The target was Gem-associated protein 7-like isoform X2 from Diaphorina citri, or possibly one domain of it. The site combined a hydrophobic patch, formed by helix and strand residues, with an acidic stretch near the C terminus. The binder was an antibody Fv.

Target sequence: MDVDRTSSRSDEEIAAEMREKFLKTMSSLSGQPCTINMFERTVVTAEFQGTNSDLTEFYVRNLKTPIGTFHEHALLRVDDIVDIEI

Starting Fv: VH: EVQLVESGGGLVQPGGSLRLSCAASEIPILFHAMRWVRQAPGKGLEWVSDIKSSRYKSYADSVKGRFSISRDNSKNTMYLQMSDLRAEDTAVYYCARGSSRLRYAFDVWGQGTTVTVSS VL: DIQMTQSPASLSASVGDRVTISCQASQDISNYLNWYQHKPGRAPKLLIFDATSLHTGVPSRFSGSGSGTHFTLTISSLQPEDIATYYCLQNYNDPSTFGGGTKVEIK

Predicted starting complex, target first:
Amino acid sequence: MDVDRTSSRSDEEIAAEMREKFLKTMSSLSGQPCTINMFERTVVTAEFQGTNSDLTEFYVRNLKTPIGTFHEHALLRVDDIVDIEI
Amino acid sequence: EVQLVESGGGLVQPGGSLRLSCAASEIPILFHAMRWVRQAPGKGLEWVSDIKSSRYKSYADSVKGRFSISRDNSKNTMYLQMSDLRAEDTAVYYCARGSSRLRYAFDVWGQGTTVTVSS
Amino acid sequence: DIQMTQSPASLSASVGDRVTISCQASQDISNYLNWYQHKPGRAPKLLIFDATSLHTGVPSRFSGSGSGTHFTLTISSLQPEDIATYYCLQNYNDPSTFGGGTKVEIK
Repeated sequence: MDVDRTSSRSDEEIAAEMREKFLKTMSSLSGQPCTINMFERTVVTAEFQGTNSDLTEFYVRNLKTPIGTFHEHALLRVDDIVDIEI
Repeated sequence: EVQLVESGGGLVQPGGSLRLSCAASEIPILFHAMRWVRQAPGKGLEWVSDIKSSRYKSYADSVKGRFSISRDNSKNTMYLQMSDLRAEDTAVYYCARGSSRLRYAFDVWGQGTTVTVSS
Repeated sequence: DIQMTQSPASLSASVGDRVTISCQASQDISNYLNWYQHKPGRAPKLLIFDATSLHTGVPSRFSGSGSGTHFTLTISSLQPEDIATYYCLQNYNDPSTFGGGTKVEIK
């Protein structure tokens, strides 16, 4: 006779719920202006567009650099980012 | 509302290992500095470790060489790998985040997970 | 490491009293000083950042002052819900270091 022991949430179920909330949040941020603090105190501004499937690249539009350079489309490596303000 | 949820605490013998997790909702952890803070029984708060990116990790002297901080952006989860645990590592471990707007003040905290190091 | 010395270690005051907590840094930390409230069984809560800036949602009876090496947290009119341990934290250098805490109780 089998006993149902699924009354408590597993770590895998909790992780899946958190990932789902994360993906919904990322989708809702598309098009939002952001300030990106990069290594060596480089601060850029852009519009957030998205990320690749393994979350190692950050897609932005209208990137403005501190020296005044403008890029209509840009990919930023996540490892070069200190934090992001949106 | 942003939530941070710690897990992985428990009872472990001296010299043992544990991995703590801090899962985040509502905001990507890659957007923020992430931190571990602990409180031993009867003691105050103690900073343990920070991560801003794979390049920017720092540790308290009391845990250097024994603890390793990391994050997995695809799971929106930060980790603290603890090795060679000692009785003085017994504490409630909190994860927290900081943003550059607050000059990395810890503004969002988890509820904590308890680590007990005992024979 | 920067040492943060808090005083007093504990205090007891009446509802409505003005309460002042001190924090001293072992070196100049400019205004990189934060104040936290911690109640048992709860997550710590940020009150003040940059020594004087009130965090969103924190009651206006809390205020911070100081720069350099000496800082204070003031509760202008103590309320029953302010029973907690209060910590300063320097965020000037790694490692960030907390003061020893000040336990606030109601008489």

HC and LC mark the antibody's heavy and light chains, each numbered sequentially rather than by an antibody convention. All structures were computed, and every change in binding described here was a prediction, not a measurement.

At the start, HC P28, L30 and F31 in CDR-H1 lay against the hydrophobic patch. CDR-H2 reached target F39, D79, D80 and V82, while CDR-H3 met target N37, D83 and E85.

## Candidate 1

The pair HC F31Y in CDR-H1 and HC R55L in CDR-H2 was computed to be unfavorable against the starting design. HC F31 had nestled among target M26, L29, F58, I84 and I86, with a main-chain hydrogen bond to I84, and HC R55 had formed a salt bridge with target D80. The variant could not be placed reliably on the target, so its new contacts were unknown.

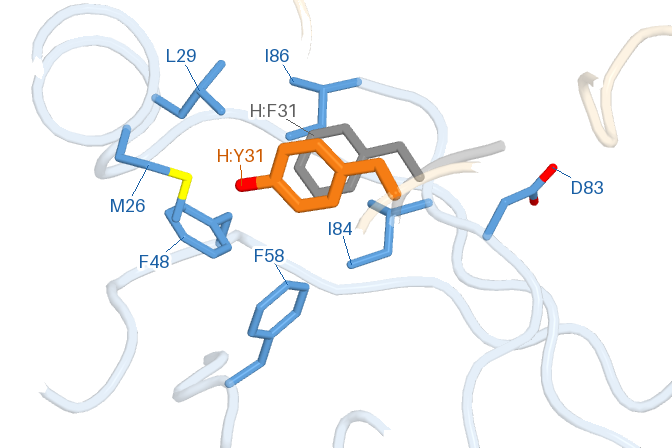
HC F31Y near target M26, L29, F58 and I84, with the old side chain gray, the new one orange and target residues blue. In every panel, a dashed line is a polar contact in that particular model; the text follows the consensus of the predictions, so the two can differ.

## Candidate 2

With HC L30N, S54E and R55L, the modelled interface was essentially unchanged. HC N30 only grazed target F58, where leucine had packed, HC E54 lost serine's hydrogen bond to target D79, and the salt bridge to target D80 disappeared. New contacts from HC P28 to target L29 and HC H32 to target D83 may have compensated. The starting design was kept.

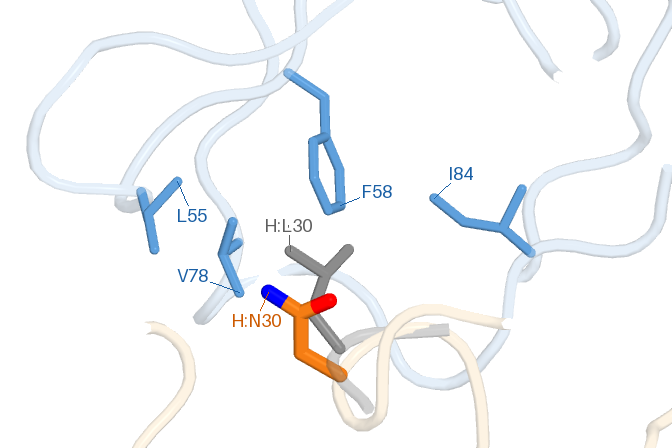
HC L30N beside target L55, F58, V78 and I84.

## Candidate 3

HC F31Y on its own was computed to be unfavorable. Again no dependable binding arrangement emerged, and this time the only difference was a hydroxyl on the ring. Given the nonpolar surroundings of HC F31, that group probably lacked either room or a hydrogen-bonding partner to repay its burial.

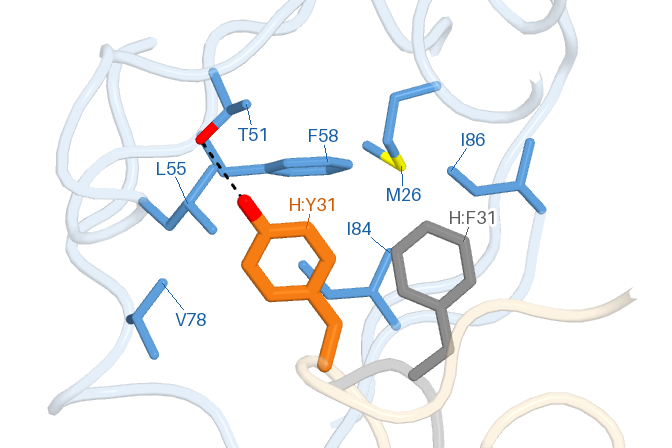
HC F31Y with target M26, L55, F58, V78 and I84.

## Candidate 4

HC P28I in CDR-H1 came with HC S53N in CDR-H2, and the modelled interface improved greatly. Isoleucine retained proline's packing against target F22 and M26 and extended it to T25. Asparagine hydrogen-bonded to the backbone of target I81, a residue the shorter serine had scarcely reached. HC L30 and R55 also gained packing, although HC S100 lost its backbone bond to target D83.

Fuller coverage of the helix and the new polar link were both plausible causes, but their shares could not be separated. This became the best design so far.

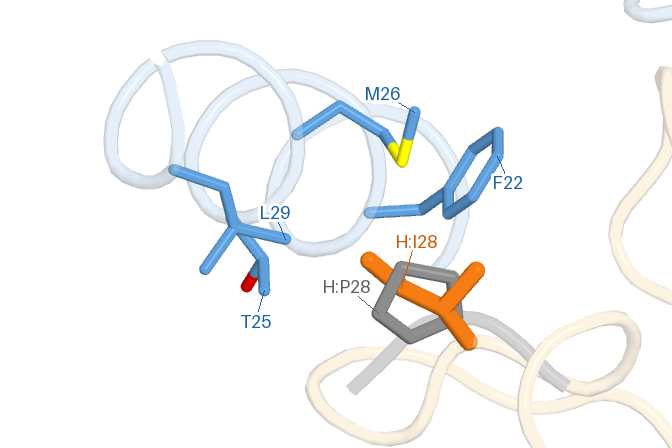
HC P28I against target F22, T25, M26 and L29.

## Candidate 5

Adding HC A33P, S54Y and Y104F, one in each heavy-chain CDR, was computed to be favorable. Where serine had only brushed target D79, HC Y54 lay across target L55, T56 and V78, bonded to the L55 backbone and used its own backbone to bond to D79. HC F104 gave up tyrosine's hydrogen bond to target D83 but spread its packing to N37 and V82. HC P33 made only glancing contact.

The whole Fv also shifted, bringing HC F31 against target F48 and lifting framework residues HC V5 and S25 off target M18. No one substitution could claim the gain, and all three were carried forward in the best design so far.

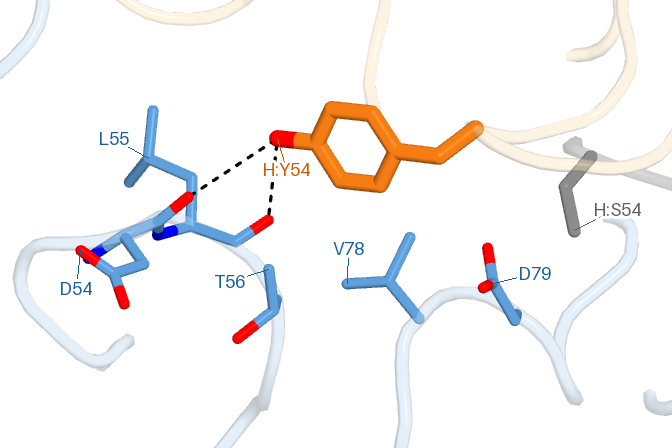
HC S54Y alongside target L55, T56, V78 and D79.

## Candidate 6

On introducing HC F31L, Y54S and F104D, the modelled interface deteriorated sharply. HC L31 held on to target F58 and I84 but no longer reached M26, L29, F48 or I86. HC S54 bonded to target D79 without replacing tyrosine's packing, and HC D104 found no stable partner, perhaps repelled by target D83. Removing these aromatic rings together probably sacrificed too much buried surface.

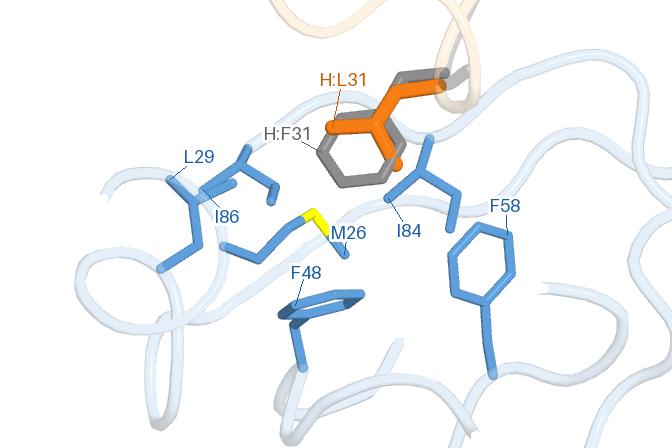
HC F31L among target M26, L29, F48, F58, I84 and I86.

## Candidate 7

The reversion HC P33A was computed to be unfavorable. Proline had merely skimmed target V82 and D83, and alanine still skimmed D83, so direct contacts explained little. Since proline restricts the backbone, it may have helped by holding the end of CDR-H1 in a suitable shape.

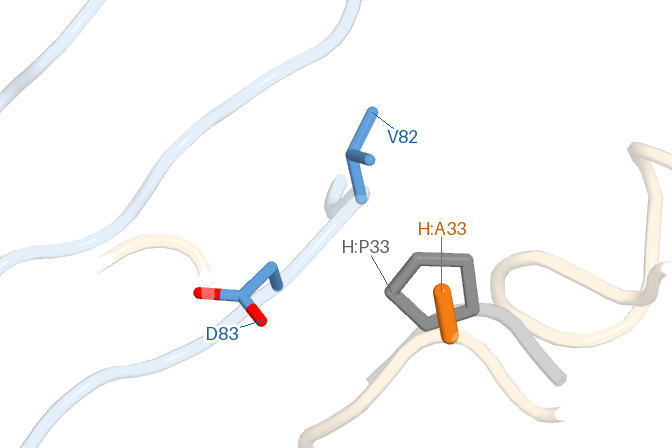
HC P33A near target V82 and D83.

## Candidate 8

When HC Y54L and R55Y were combined, the modelled interface deteriorated. Leucine preserved neither tyrosine's packing against target L55, T56 and V78 nor its hydrogen bonds. HC Y55 rested on target D79 as arginine had, and removed a positive charge from beside target R77. Any electrostatic relief was apparently too small to offset the losses.

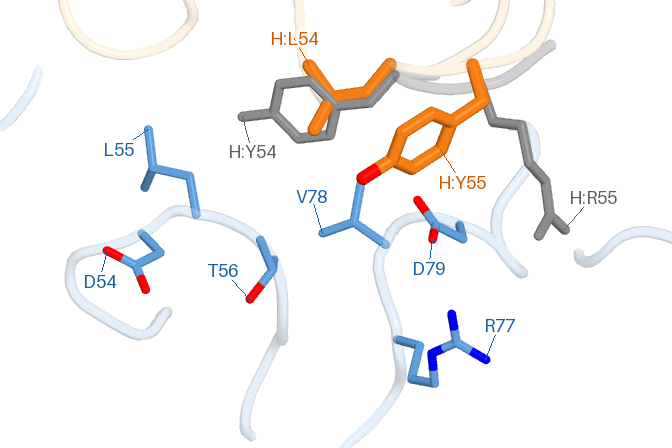
HC Y54L and R55Y with target L55, T56, R77, V78 and D79.

## Candidate 9

In CDR-H3, HC S99V was computed to be unfavorable. Serine had hydrogen-bonded to target E85, whereas valine could only lean against it. Bonds from HC S100 to target E85 and HC R101 to the target I86 backbone also went. A nonpolar side chain seemed a poor neighbor for this carboxylate.

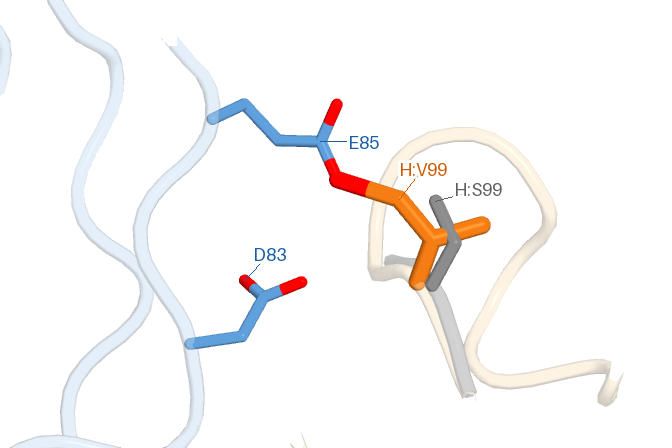
HC S99V beside target D83 and E85.

## Candidate 10

HC Y54D with R55H left the modelled interface about level with the best design so far. HC D54 made no lasting contact, and HC N53 let go of target V78 and I81. HC H55, however, gained a hydrogen bond to target D79 and removed arginine's charge from near target R77. That might have balanced the loss of the tyrosine, though the contacts did not fully explain the tie. The pair was not adopted.

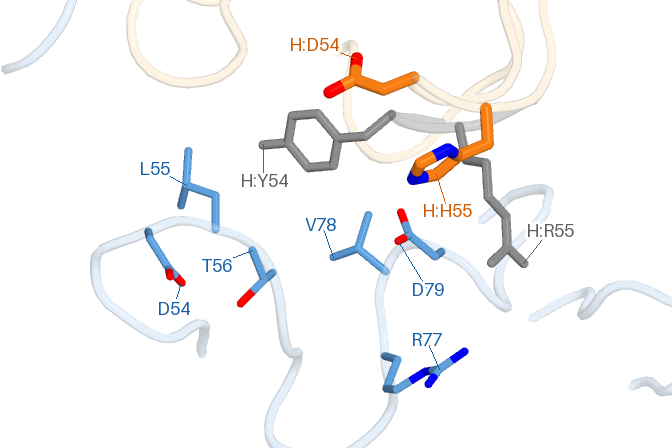
HC Y54D and R55H near target L55, T56, R77 and D79.

## Candidate 11

With HC P33L, the modelled interface deteriorated. The larger side chain found no consistent contact, and HC N53 and R101 lost bonds to the target backbone at D79 and I86, despite added packing elsewhere. Both alanine and leucine had now fallen short of proline, suggesting that backbone geometry mattered here more than size.

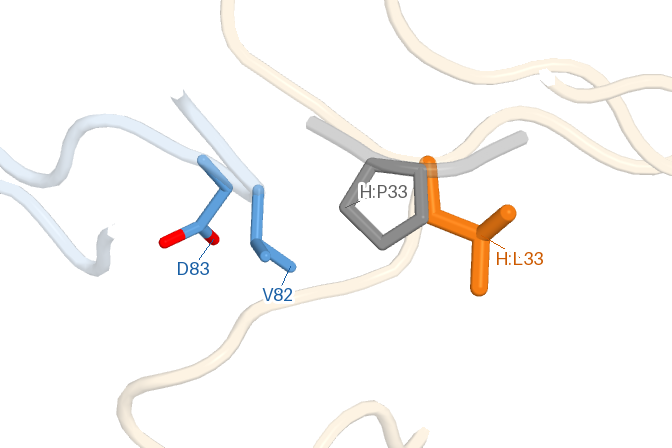
HC P33L with target V82 and D83.

## Candidate 12

Together, HC R55K, G98H and S100R were computed to be strongly unfavorable. The hydroxyl of HC S100 had bonded to target N37, D83 and E85. Arginine lay against N37 and E85 and kept a backbone bond to D83, but lost that side-chain network. HC H98 made no sustained contact, while HC K55 stayed on target D79. Neighboring CDR-H3 contacts also vanished, consistent with added bulk disturbing a closely fitted loop.

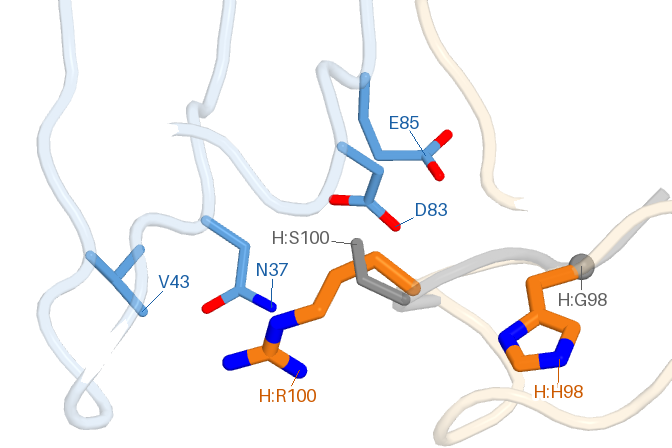
HC S100R and G98H near target N37, V43, D83 and E85.

## Candidate 13

HC I28E caused the modelled interface to deteriorate severely. Isoleucine had covered target T25 and M26, and with glutamate the Fv's position was too uncertain to assign contacts. The likely problem was the cost of stripping water from a charge on a surface that had accommodated nonpolar proline and isoleucine.

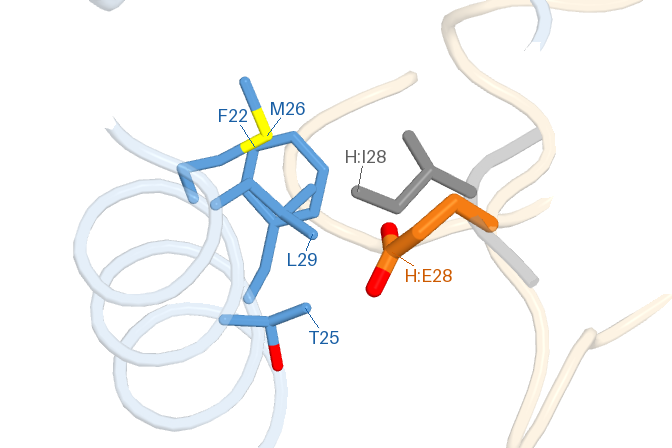
HC I28E beside target F22, T25, M26 and L29.

## Candidate 14

The combination of HC Y54I and R101K was computed to be unfavorable. Isoleucine lost the tyrosine's contacts apart from a light touch on target D79. Lysine still lay against target E85, but without arginine's salt bridge or its bond to the target I86 backbone. Keeping hydrophobicity at one position and charge at the other did not preserve the contacts, and either loss could have mattered.

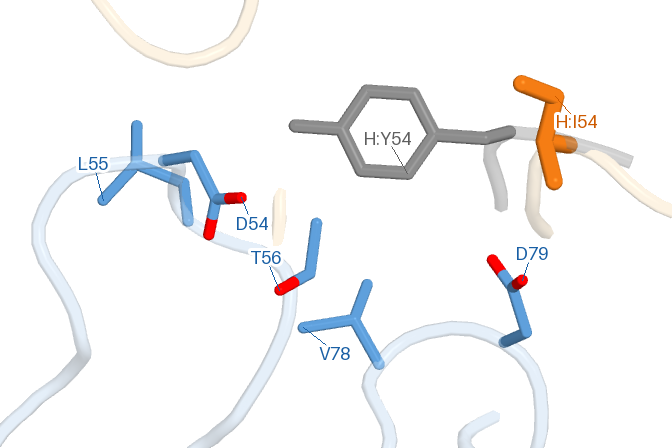
HC Y54I near target L55, T56, V78 and D79.

## Candidate 15

With HC S99R, the modelled interface improved. Serine's hydrogen bond to target E85 gave way to packing and a salt bridge, and HC R101 gained a backbone bond to the same glutamate. The bonds from HC S100 to target E85 and HC R101 to target I86 were lost, just as with valine, which pointed to charge pairing as the likely advantage. HC R99 joined the best design so far.

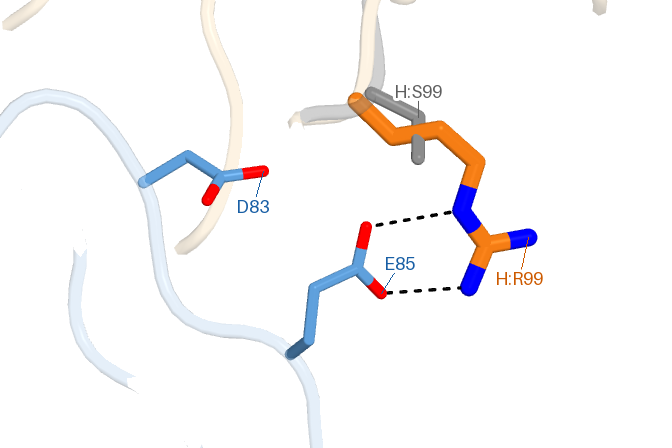
HC S99R beside target D83 and E85.

## Candidate 16

Pairing HC Y54S with R101G was computed to be highly unfavorable. Serine bonded to target D79 but abandoned tyrosine's packing on L55, T56 and V78. Glycine lost arginine's packing and backbone bond to target E85. A recovered salt bridge from HC R55 to target D80 evidently could not make up for thinner contact in both loops.

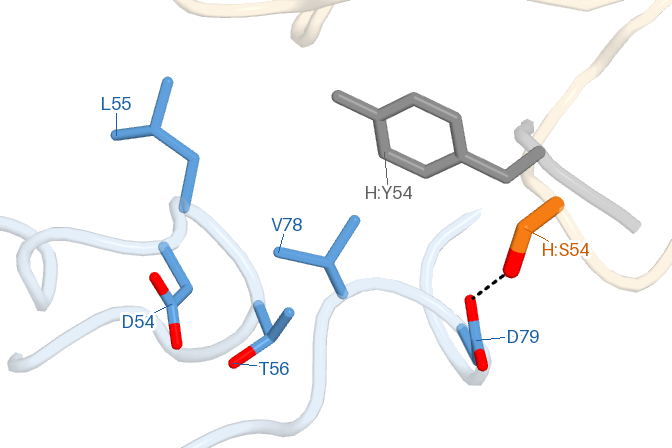
HC Y54S with target L55, T56, V78 and D79.

## Candidate 17

HC R101G was combined with LC Y32D in CDR-L1, and the modelled interface deteriorated markedly. Glycine again lost hold of target E85, and the HC R99 salt bridge to E85 and HC H32 bond to target D83 disappeared too. LC residue 32 had no persistent target contact in either form. That made the glycine the likelier cause, perhaps through a looser CDR-H3, though an indirect LC effect remained possible.

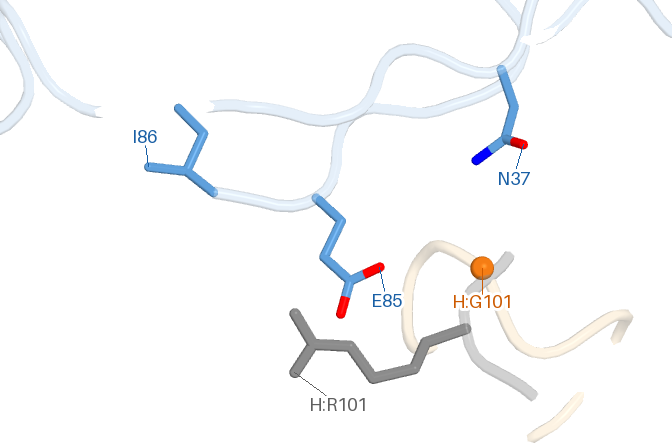
HC R101G near target N37, E85 and I86.

## The resulting design and what the predictions favored

Candidate 15 was the best overall, carrying HC P28I, A33P, S53N, S54Y, S99R and Y104F with an unchanged LC. It was computed to be far more favorable than the start, with moderate confidence in its modelled interface.

Final Fv: VH: EVQLVESGGGLVQPGGSLRLSCAASEIIILFHPMRWVRQAPGKGLEWVSDIKNYRYKSYADSVKGRFSISRDNSKNTMYLQMSDLRAEDTAVYYCARGRSRLRFAFDVWGQGTTVTVSS VL: DIQMTQSPASLSASVGDRVTISCQASQDISNYLNWYQHKPGRAPKLLIFDATSLHTGVPSRFSGSGSGTHFTLTISSLQPEDIATYYCLQNYNDPSTFGGGTKVEIK

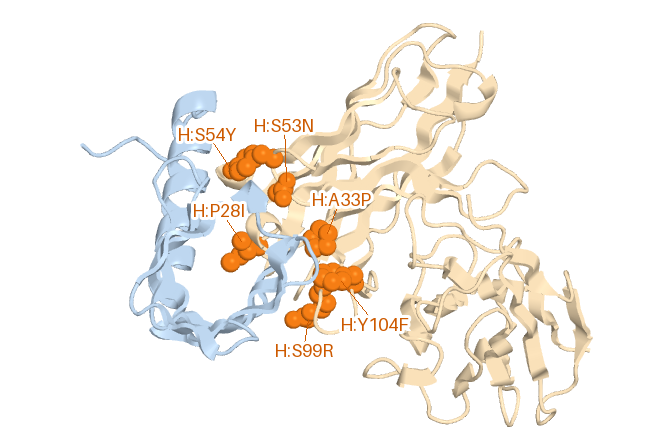
The final complex, with the target pale blue, the binder pale orange and side chains that differ from the start as orange spheres.

On the hydrophobic patch, the predictions favored nonpolar CDR-H1 side chains: isoleucine at HC 28 against target T25 and M26, and phenylalanine at HC 31 in the pocket around target F58 and I84. Glutamate at the former and tyrosine at the latter were the substitutions to avoid. Proline was preferred at HC 33, probably for loop shape.

In CDR-H2, the favored design used HC N53 and Y54 to combine packing with hydrogen bonds to the target backbone. Neither was tested alone, and the tie with HC D54 and H55 suggested that tyrosine was not the only solution.

Along the acidic strand, the predictions favored arginines at HC 99 and 101 around target E85, a small hydrogen-bonding serine at HC 100, and an aromatic ring at HC 104 over target N37, V82 and D83. They disfavored valine at HC 99, along with combinations that put bulk at HC 98 and 100, glycine at HC 101 or an acid at HC 104.